Mutating a minibinder against a fatty acid-binding protein

The target is fatty acid-binding protein 1-like isoform X1 from Lineus longissimus.

Target sequence, possibly a single domain: MIMSLDQVVGSWEYDTSENVEEYMDDLGLSDEMKEKARQSQPRYEIEHDGTTWTFRAIMGDFKRETKFKLGEAFQTSTIDGREVTSTVRQDGNKLVEEQAHPAFNSTITRWVEGDNLMMTITAKSVMCKVKYRKTD

Starting minibinder: GKERIEELEREMRMLFMLLFMLAFMLIQLEIELADLHSSSEDDDDDDDGEEIKEMERELRAKAKELRKTIHALVKELREVMKELRKEEKQ

The two are predicted to dock like this:
């Protein structure tokens, strides 16, 4: 079954992640702290006009917008502060962003499963998986 | 009062967002360290091997510093949440 790439369009809020949540446990964060940490994560909006994609990260008064066209390299910053050259391509029902940086490269893959936006961040052979649930 | 609670909630939200950003950074550093460590143990001591070991040491130092920052941040978060609970009971 082939799912439309338009399925990633929408508003998405953080739900959980495998590696970061496990690290929070190692730090000794209580269930209350972990819940507030989840509530504090940016919300994301993804849209396009047929040619130009817009990815918007929203947290309270903070908003960061990235615009791109599939297949065309653009400059942007990762959430961890690296300045990267990114190219986004379609792979079936997935958006695949290749981020190039002198220190290391990473791949971000996004796709929809049901009402969830799934995201993996892969650098070399290690993967971090994040799940966002649909809002609205 | 209400203004104090709102201020503490904004501070808490900012600190948790920062904590996730730092955690992502540390996870990325740990990934690179694992790859560099594997490469440095593969076979020999040529010039490439020495550069890889130097990069490994630099990334380990950055990771150590980041872990200290994360621990300090968690400590600050606990204090902010404690203060928030006090204000909410008033």
């Amino acid at each position: 079954m082939i799912m439309s790439l338009d399925q990633v369009v929408g508003s998405w809020e953080y739900d959980t992640s495998e590696n970061v949540e496990e690290y929070m446990d190692d730090l000794g964060l209580s269930d209350e702290m972990k819940e507030k940490a989840r509530q504090s994560q940016p919300r994301y909006e993804i849209e396009h006009d047929g040619t130009t994609w817009t990815f918007r990260a929203i947290m309270g008064d903070f908003k960061r917008e990235t615009k791109f066209k599939l297949g065309e390299a653009f400059q942007t910053s990762t959430i961890d502060g690296r300045e990267v050259t990114s190219t986004v391509r379609q792979d079936g029902n997935k958006l695949v962003e290749e981020q190039a940086h002198p220190a290391f490269n990473s791949t971000i893959t996004r796709w929809v499963e049901g009402d969830n936006l799934m995201m993996t961040i892969t650098a070399k052979s290690v993967m971090c998986k994040v799940k966002y649930r649909k809002t609205d | 009062g209400k203004e104090r609670i709102e201020e503490l909630e904004r501070e808490m939200r900012m600190l948790f967002m920062l904590l996730f950003m730092l955690a992502f950074m540390l996870i990325q550093l740990e990934i690179e360290l694992a790859d560099l460590h594997s490469s440095s143990e593969d076979d020999d001591d040529d010039d490439d091997g020495e550069e890889i070991k130097e990069m490994e040491r630099e990334l380990r130092a950055k990771a150590k510093e980041l872990r200290k920052t994360i621990h300090a941040l968690v400590k600050e978060l606990r204090e902010v949440m404690k203060e928030l609970r006090k204000e909410e009971k008033q």

All structures and outcomes here are computed predictions about the binding interface, not measurements.

What happens when the binder goes from D to V at position 35? Computed binding goes up sharply, and this variant becomes the current lead. The aspartate, on the first helix, forms a salt bridge with target K124. Valine gives up the charge but still touches K124 and adds target F104 and A123, suggesting that this patch suits a nonpolar side chain. The binder also shifts, and its E32 pairs with target R82, so the gain may not be purely local.

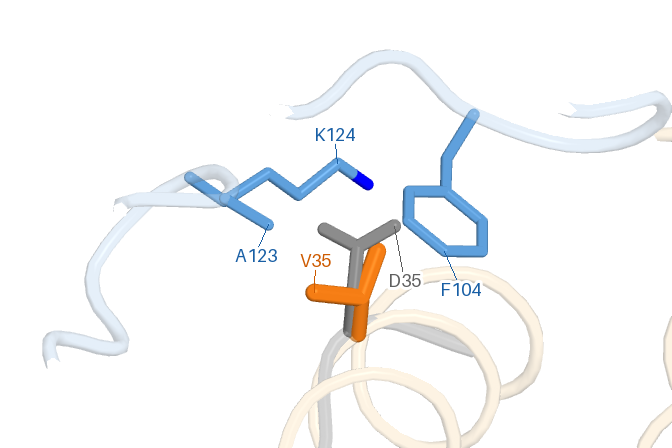
D to V at position 35, with the old binder overlaid on the new pose, the old side chain gray, the new one orange, and target F104, A123 and K124 blue. These views use one predicted model apiece and draw its polar contacts as dashes; only those that persist from model to model count as bonds in the text.

How does L to V at position 19 fare? Predicted binding is weaker, so leucine stays. This first-helix residue only grazes target L27 and L29, and the shorter valine grazes L27 alone. Such light contacts explain little, though valine's poorer fit in helices may contribute.

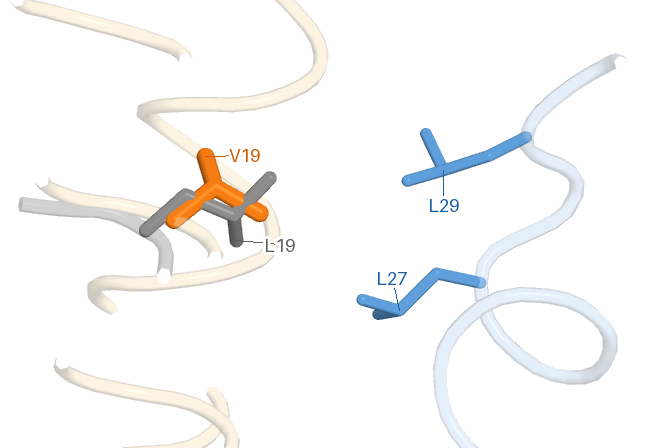
L to V at position 19, beside target L27 and L29.

What about F to D at position 16? The predicted effect is strongly negative, and the mutation is dropped. Phenylalanine extends from the first helix to rest against target M33, K36 and A37. With aspartate, the binder cannot be placed reliably, so there are no new contacts to read. A short, charged group is probably a poor cover for this largely nonpolar surface.

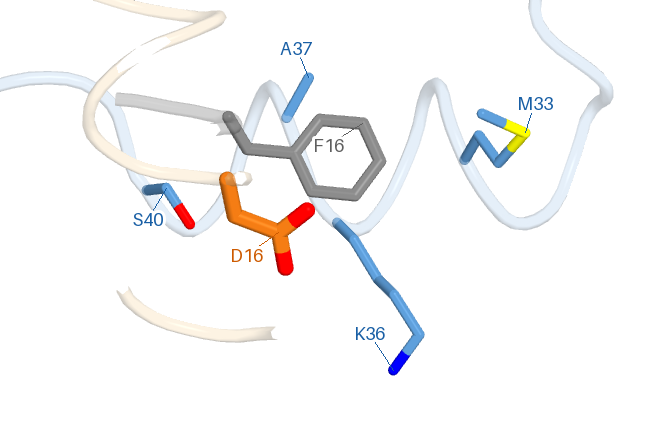
F to D at position 16, with target M33, K36, A37 and S40.

Does L to M at position 26 make a difference? This variant is expected to be a stronger binder and becomes the current lead. Both side chains lie against target Y23, but new contacts appear along the first helix: binder M17 meets target S40, binder M21 meets target P42, and binder I27 meets target Y23. Flexible methionine may let the helix settle more closely.

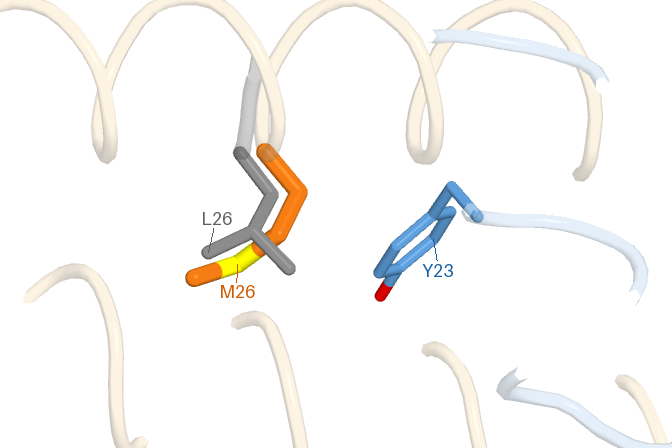
L to M at position 26, next to target Y23.

On the second helix, what does R to K at position 78 do? Computed binding holds steady, and arginine is kept. Lysine preserves the contact with target M33 but loses a hydrogen bond to the backbone of target G28, which suggests that bond adds little.

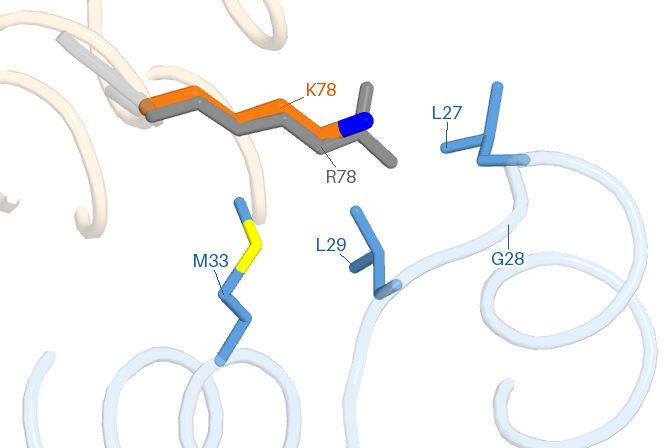
R to K at position 78, with target L27, G28, L29 and M33.

What if I to L at position 27 comes with L to M at position 59? Computed binding goes down, and neither is adopted. On the first helix, leucine touches target N19, V20 and Y23, just as isoleucine does. On the second, methionine only brushes target R82, where leucine sits snugly. Binder M21 also loses target P42. Looser packing could explain the decline, but either mutation might be responsible.

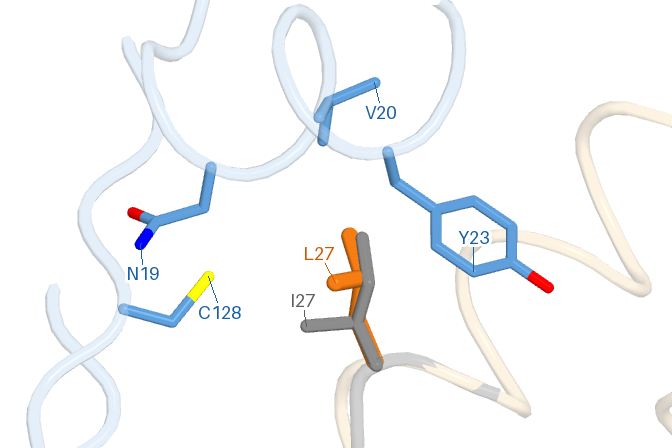
I to L at position 27, among target N19, V20, Y23 and C128.

How do F to L at position 24 and L to R at position 36 behave together? Predicted binding is much weaker, so the current lead stands. Binder F24 presses against target V20 and V130, whereas the smaller leucine hardly reaches target V20 and Y44. Farther along the first helix, arginine trades leucine's close contact with target F104 for glancing ones with A103 and F104, and binder V35 loses F104 too. Two hydrophobic patches seem to loosen at once, and their costs cannot be separated.

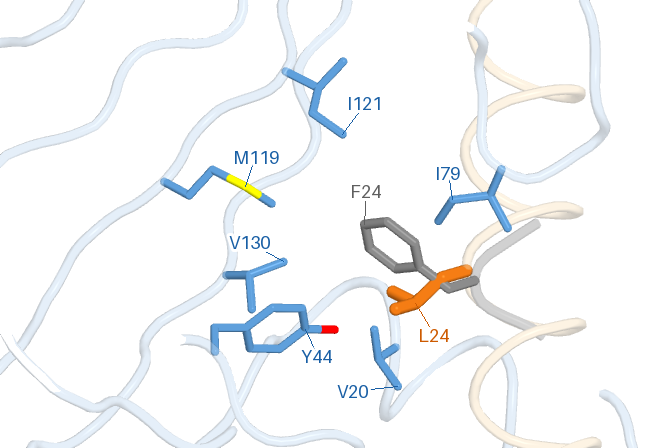
F to L at position 24, with target V20, Y44, I79, M119, I121 and V130.

What comes of pairing A to I at position 23 with E to S at position 32? The predicted effect is positive, and both first-helix mutations join the current lead. Isoleucine keeps alanine's contact with target Y23 and extends to target L27. Serine stays against target F104 and replaces glutamate's salt bridge to target R82 with a hydrogen bond to target D80. The benefit could come from added nonpolar contact, from removing a negative charge near D80, or both.

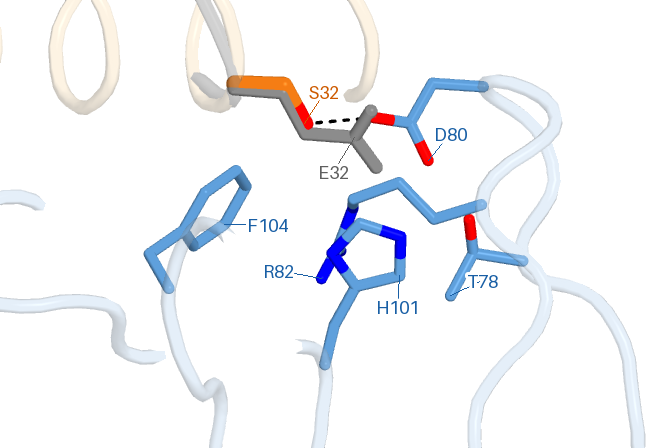
E to S at position 32, with target T78, D80, R82, H101 and F104.

Does M to Q at position 17 change anything? Predicted binding is about the same, and methionine remains. Glutamine keeps target S40 and M59 while losing G60, so this first-helix site appears to accept a polar side chain of similar length.

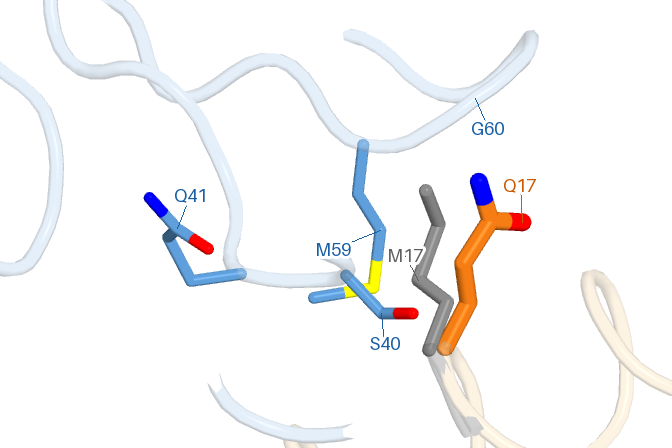
M to Q at position 17, near target S40, Q41, M59 and G60.

What does I to F at position 31 bring? The predicted effect is neutral, and the current lead is unchanged. Isoleucine touches target V126 and C128, and the larger ring adds target S106, I121, T122 and A123. Nearby on the first helix, however, binder Q28 and S32 lose their interactions with target D80, perhaps cancelling the gain.

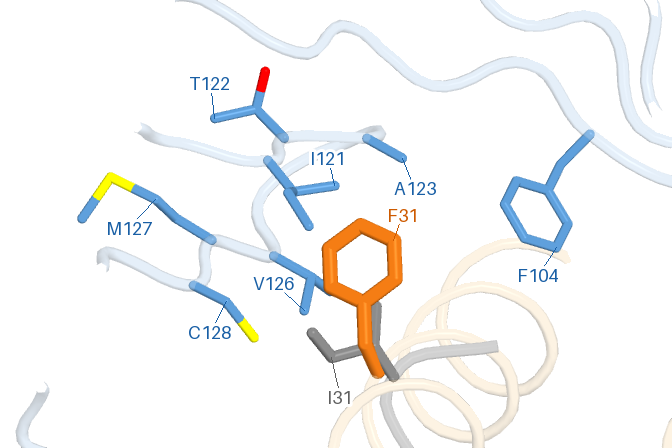
I to F at position 31, with target residues including I121, T122, A123, V126 and C128.

And M to P at position 21 with I to F at position 23? This variant is expected to be a weaker binder and is set aside. Phenylalanine adds target M24 to Y23 and L27, while proline keeps target M59 and swaps P42 for F62. Binder M17 loses target S40 and M59, and binder F20 loses target Q41. Proline cannot donate a backbone hydrogen bond and may distort the first helix, although the bulky ring could also be at fault.

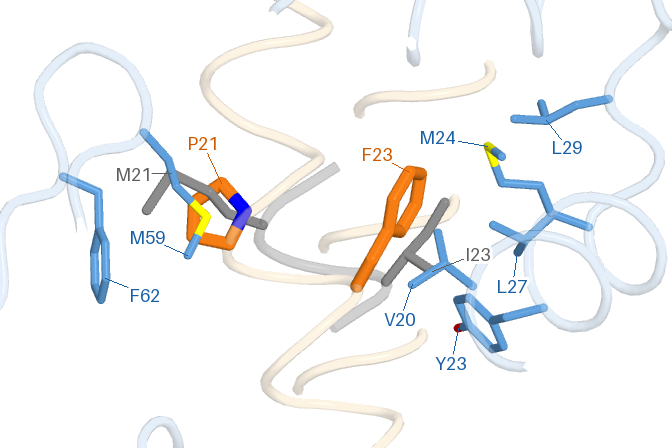
M to P at position 21 and I to F at position 23, with target residues including Y23, M24, L27, M59 and F62.

What follows from Q to G at position 28? Computed binding barely moves, and glutamine stays. Its side chain lies against target I79 and D80, which glycine scarcely reaches. Binder S32 loses its hydrogen bond to D80, but binder M25, a helical turn from the mutation, picks up contact with that residue and may compensate.

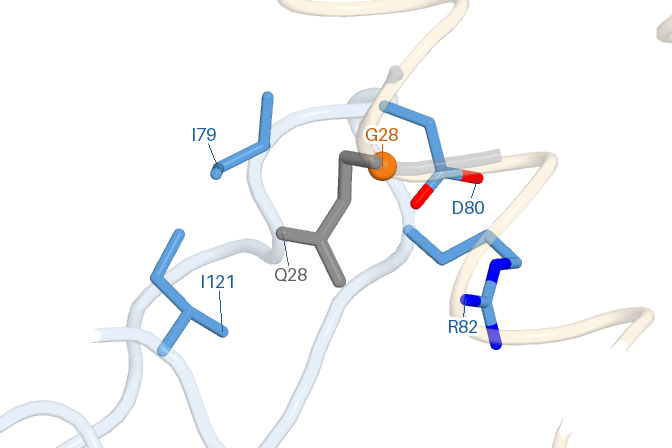
Q to G at position 28, with target I79, D80, R82 and I121.

How about S to E at position 38, toward the end of the first helix? Predicted binding is essentially unchanged, so serine is retained. It only skims target K124, while glutamate rests against K124 and hydrogen-bonds to target S125. Competition from water may limit that bond's value, and binder Q28 also loses touch with target D80.

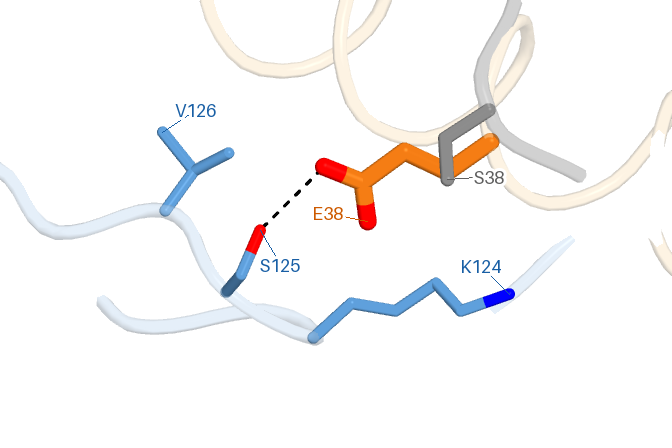
S to E at position 38, beside target K124, S125 and V126.

Earlier in that helix, what does R to H at position 13 do? The variant is expected to bind about as well as the current lead and is not carried forward. Histidine turns arginine's faint contact with target S40 into a close one with a hydrogen bond, apparently too small a gain to matter.

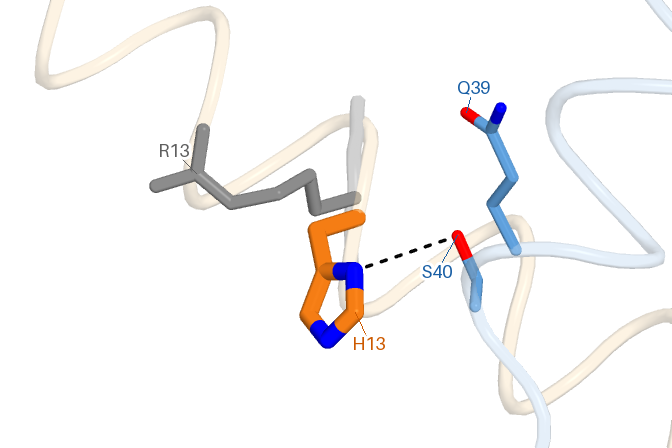
R to H at position 13, beside target Q39 and S40.

What if M to Q at position 17 and S to E at position 38 are combined? Computed binding stays level, as with each alone, and neither is kept. Glutamate again engages target K124 and S125, while glutamine holds target S40 but loses M59 and G60. There is no sign that the two reinforce each other.

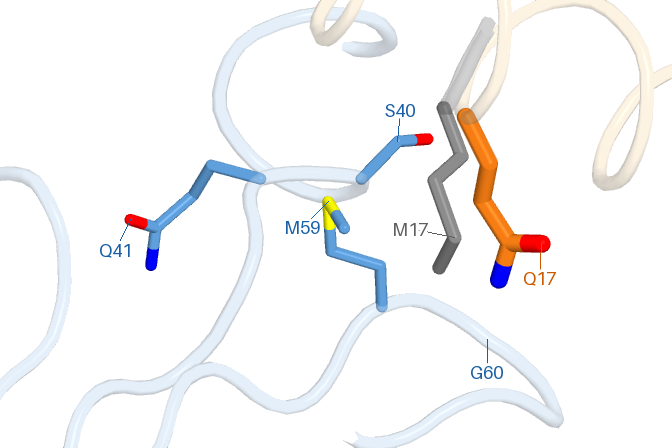
M to Q at position 17 in the paired variant, with target S40, Q41, M59 and G60.

How does F to M at position 16 turn out? Predicted binding is similar, and phenylalanine stays. Methionine covers the same target residues, M33, K36 and A37. Set beside the aspartate variant, this suggests that the site needs a sizeable nonpolar side chain, aromatic or not.

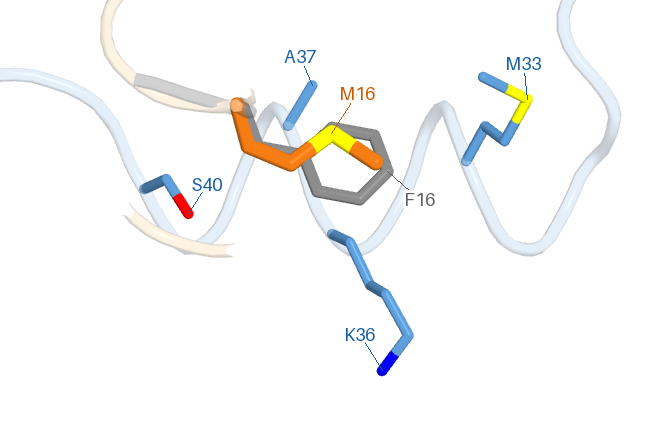
F to M at position 16, with target M33, K36, A37 and S40.

The best design overall carries D to V at position 35, L to M at position 26, A to I at position 23 and E to S at position 32. It is expected to be a much stronger binder than the starting design, and its interface is predicted with confidence.

Its sequence: GKERIEELEREMRMLFMLLFMLIFMMIQLEISLAVLHSSSEDDDDDDDGEEIKEMERELRAKAKELRKTIHALVKELREVMKELRKEEKQ

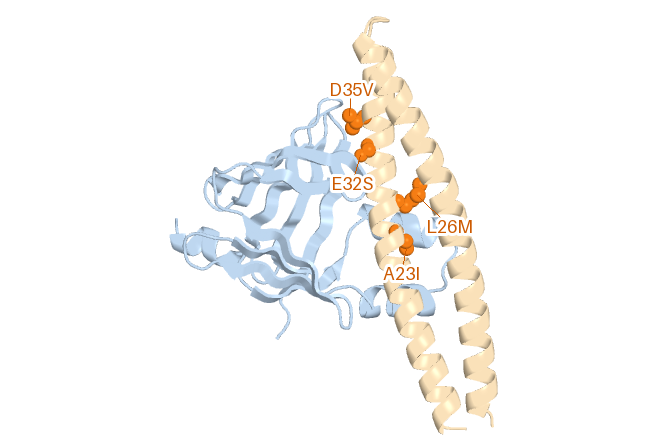
The final complex, with the target pale blue, the binder pale orange and the side chains that differ from the start as orange spheres.

Against this target, the predictions favor a long hydrophobic face on the binder's first helix. Position 16 suits phenylalanine or methionine against target M33, K36 and A37. Position 35 favors valine over aspartate beside target F104 and A123, the largest gain from a single mutation, and position 26 favors methionine over leucine against target Y23. Isoleucine at 23 and serine at 32 help as a pair. Binder F24, I27 and L36 look worth keeping, though they are changed only in double variants. Binder F20 and the second helix's I70, V74 and M81 supply more nonpolar contact, and R85 forms a salt bridge with target E32, but these are untested.

The predictions disfavor aspartate at 16, valine at 19 and, less certainly, proline within the first helix or a smaller side chain at 24. Extra hydrogen bonds from positions 13 and 38 and extra bulk at 31 bring no clear predicted gain, so preserving the hydrophobic face appears to matter more than simply adding contacts.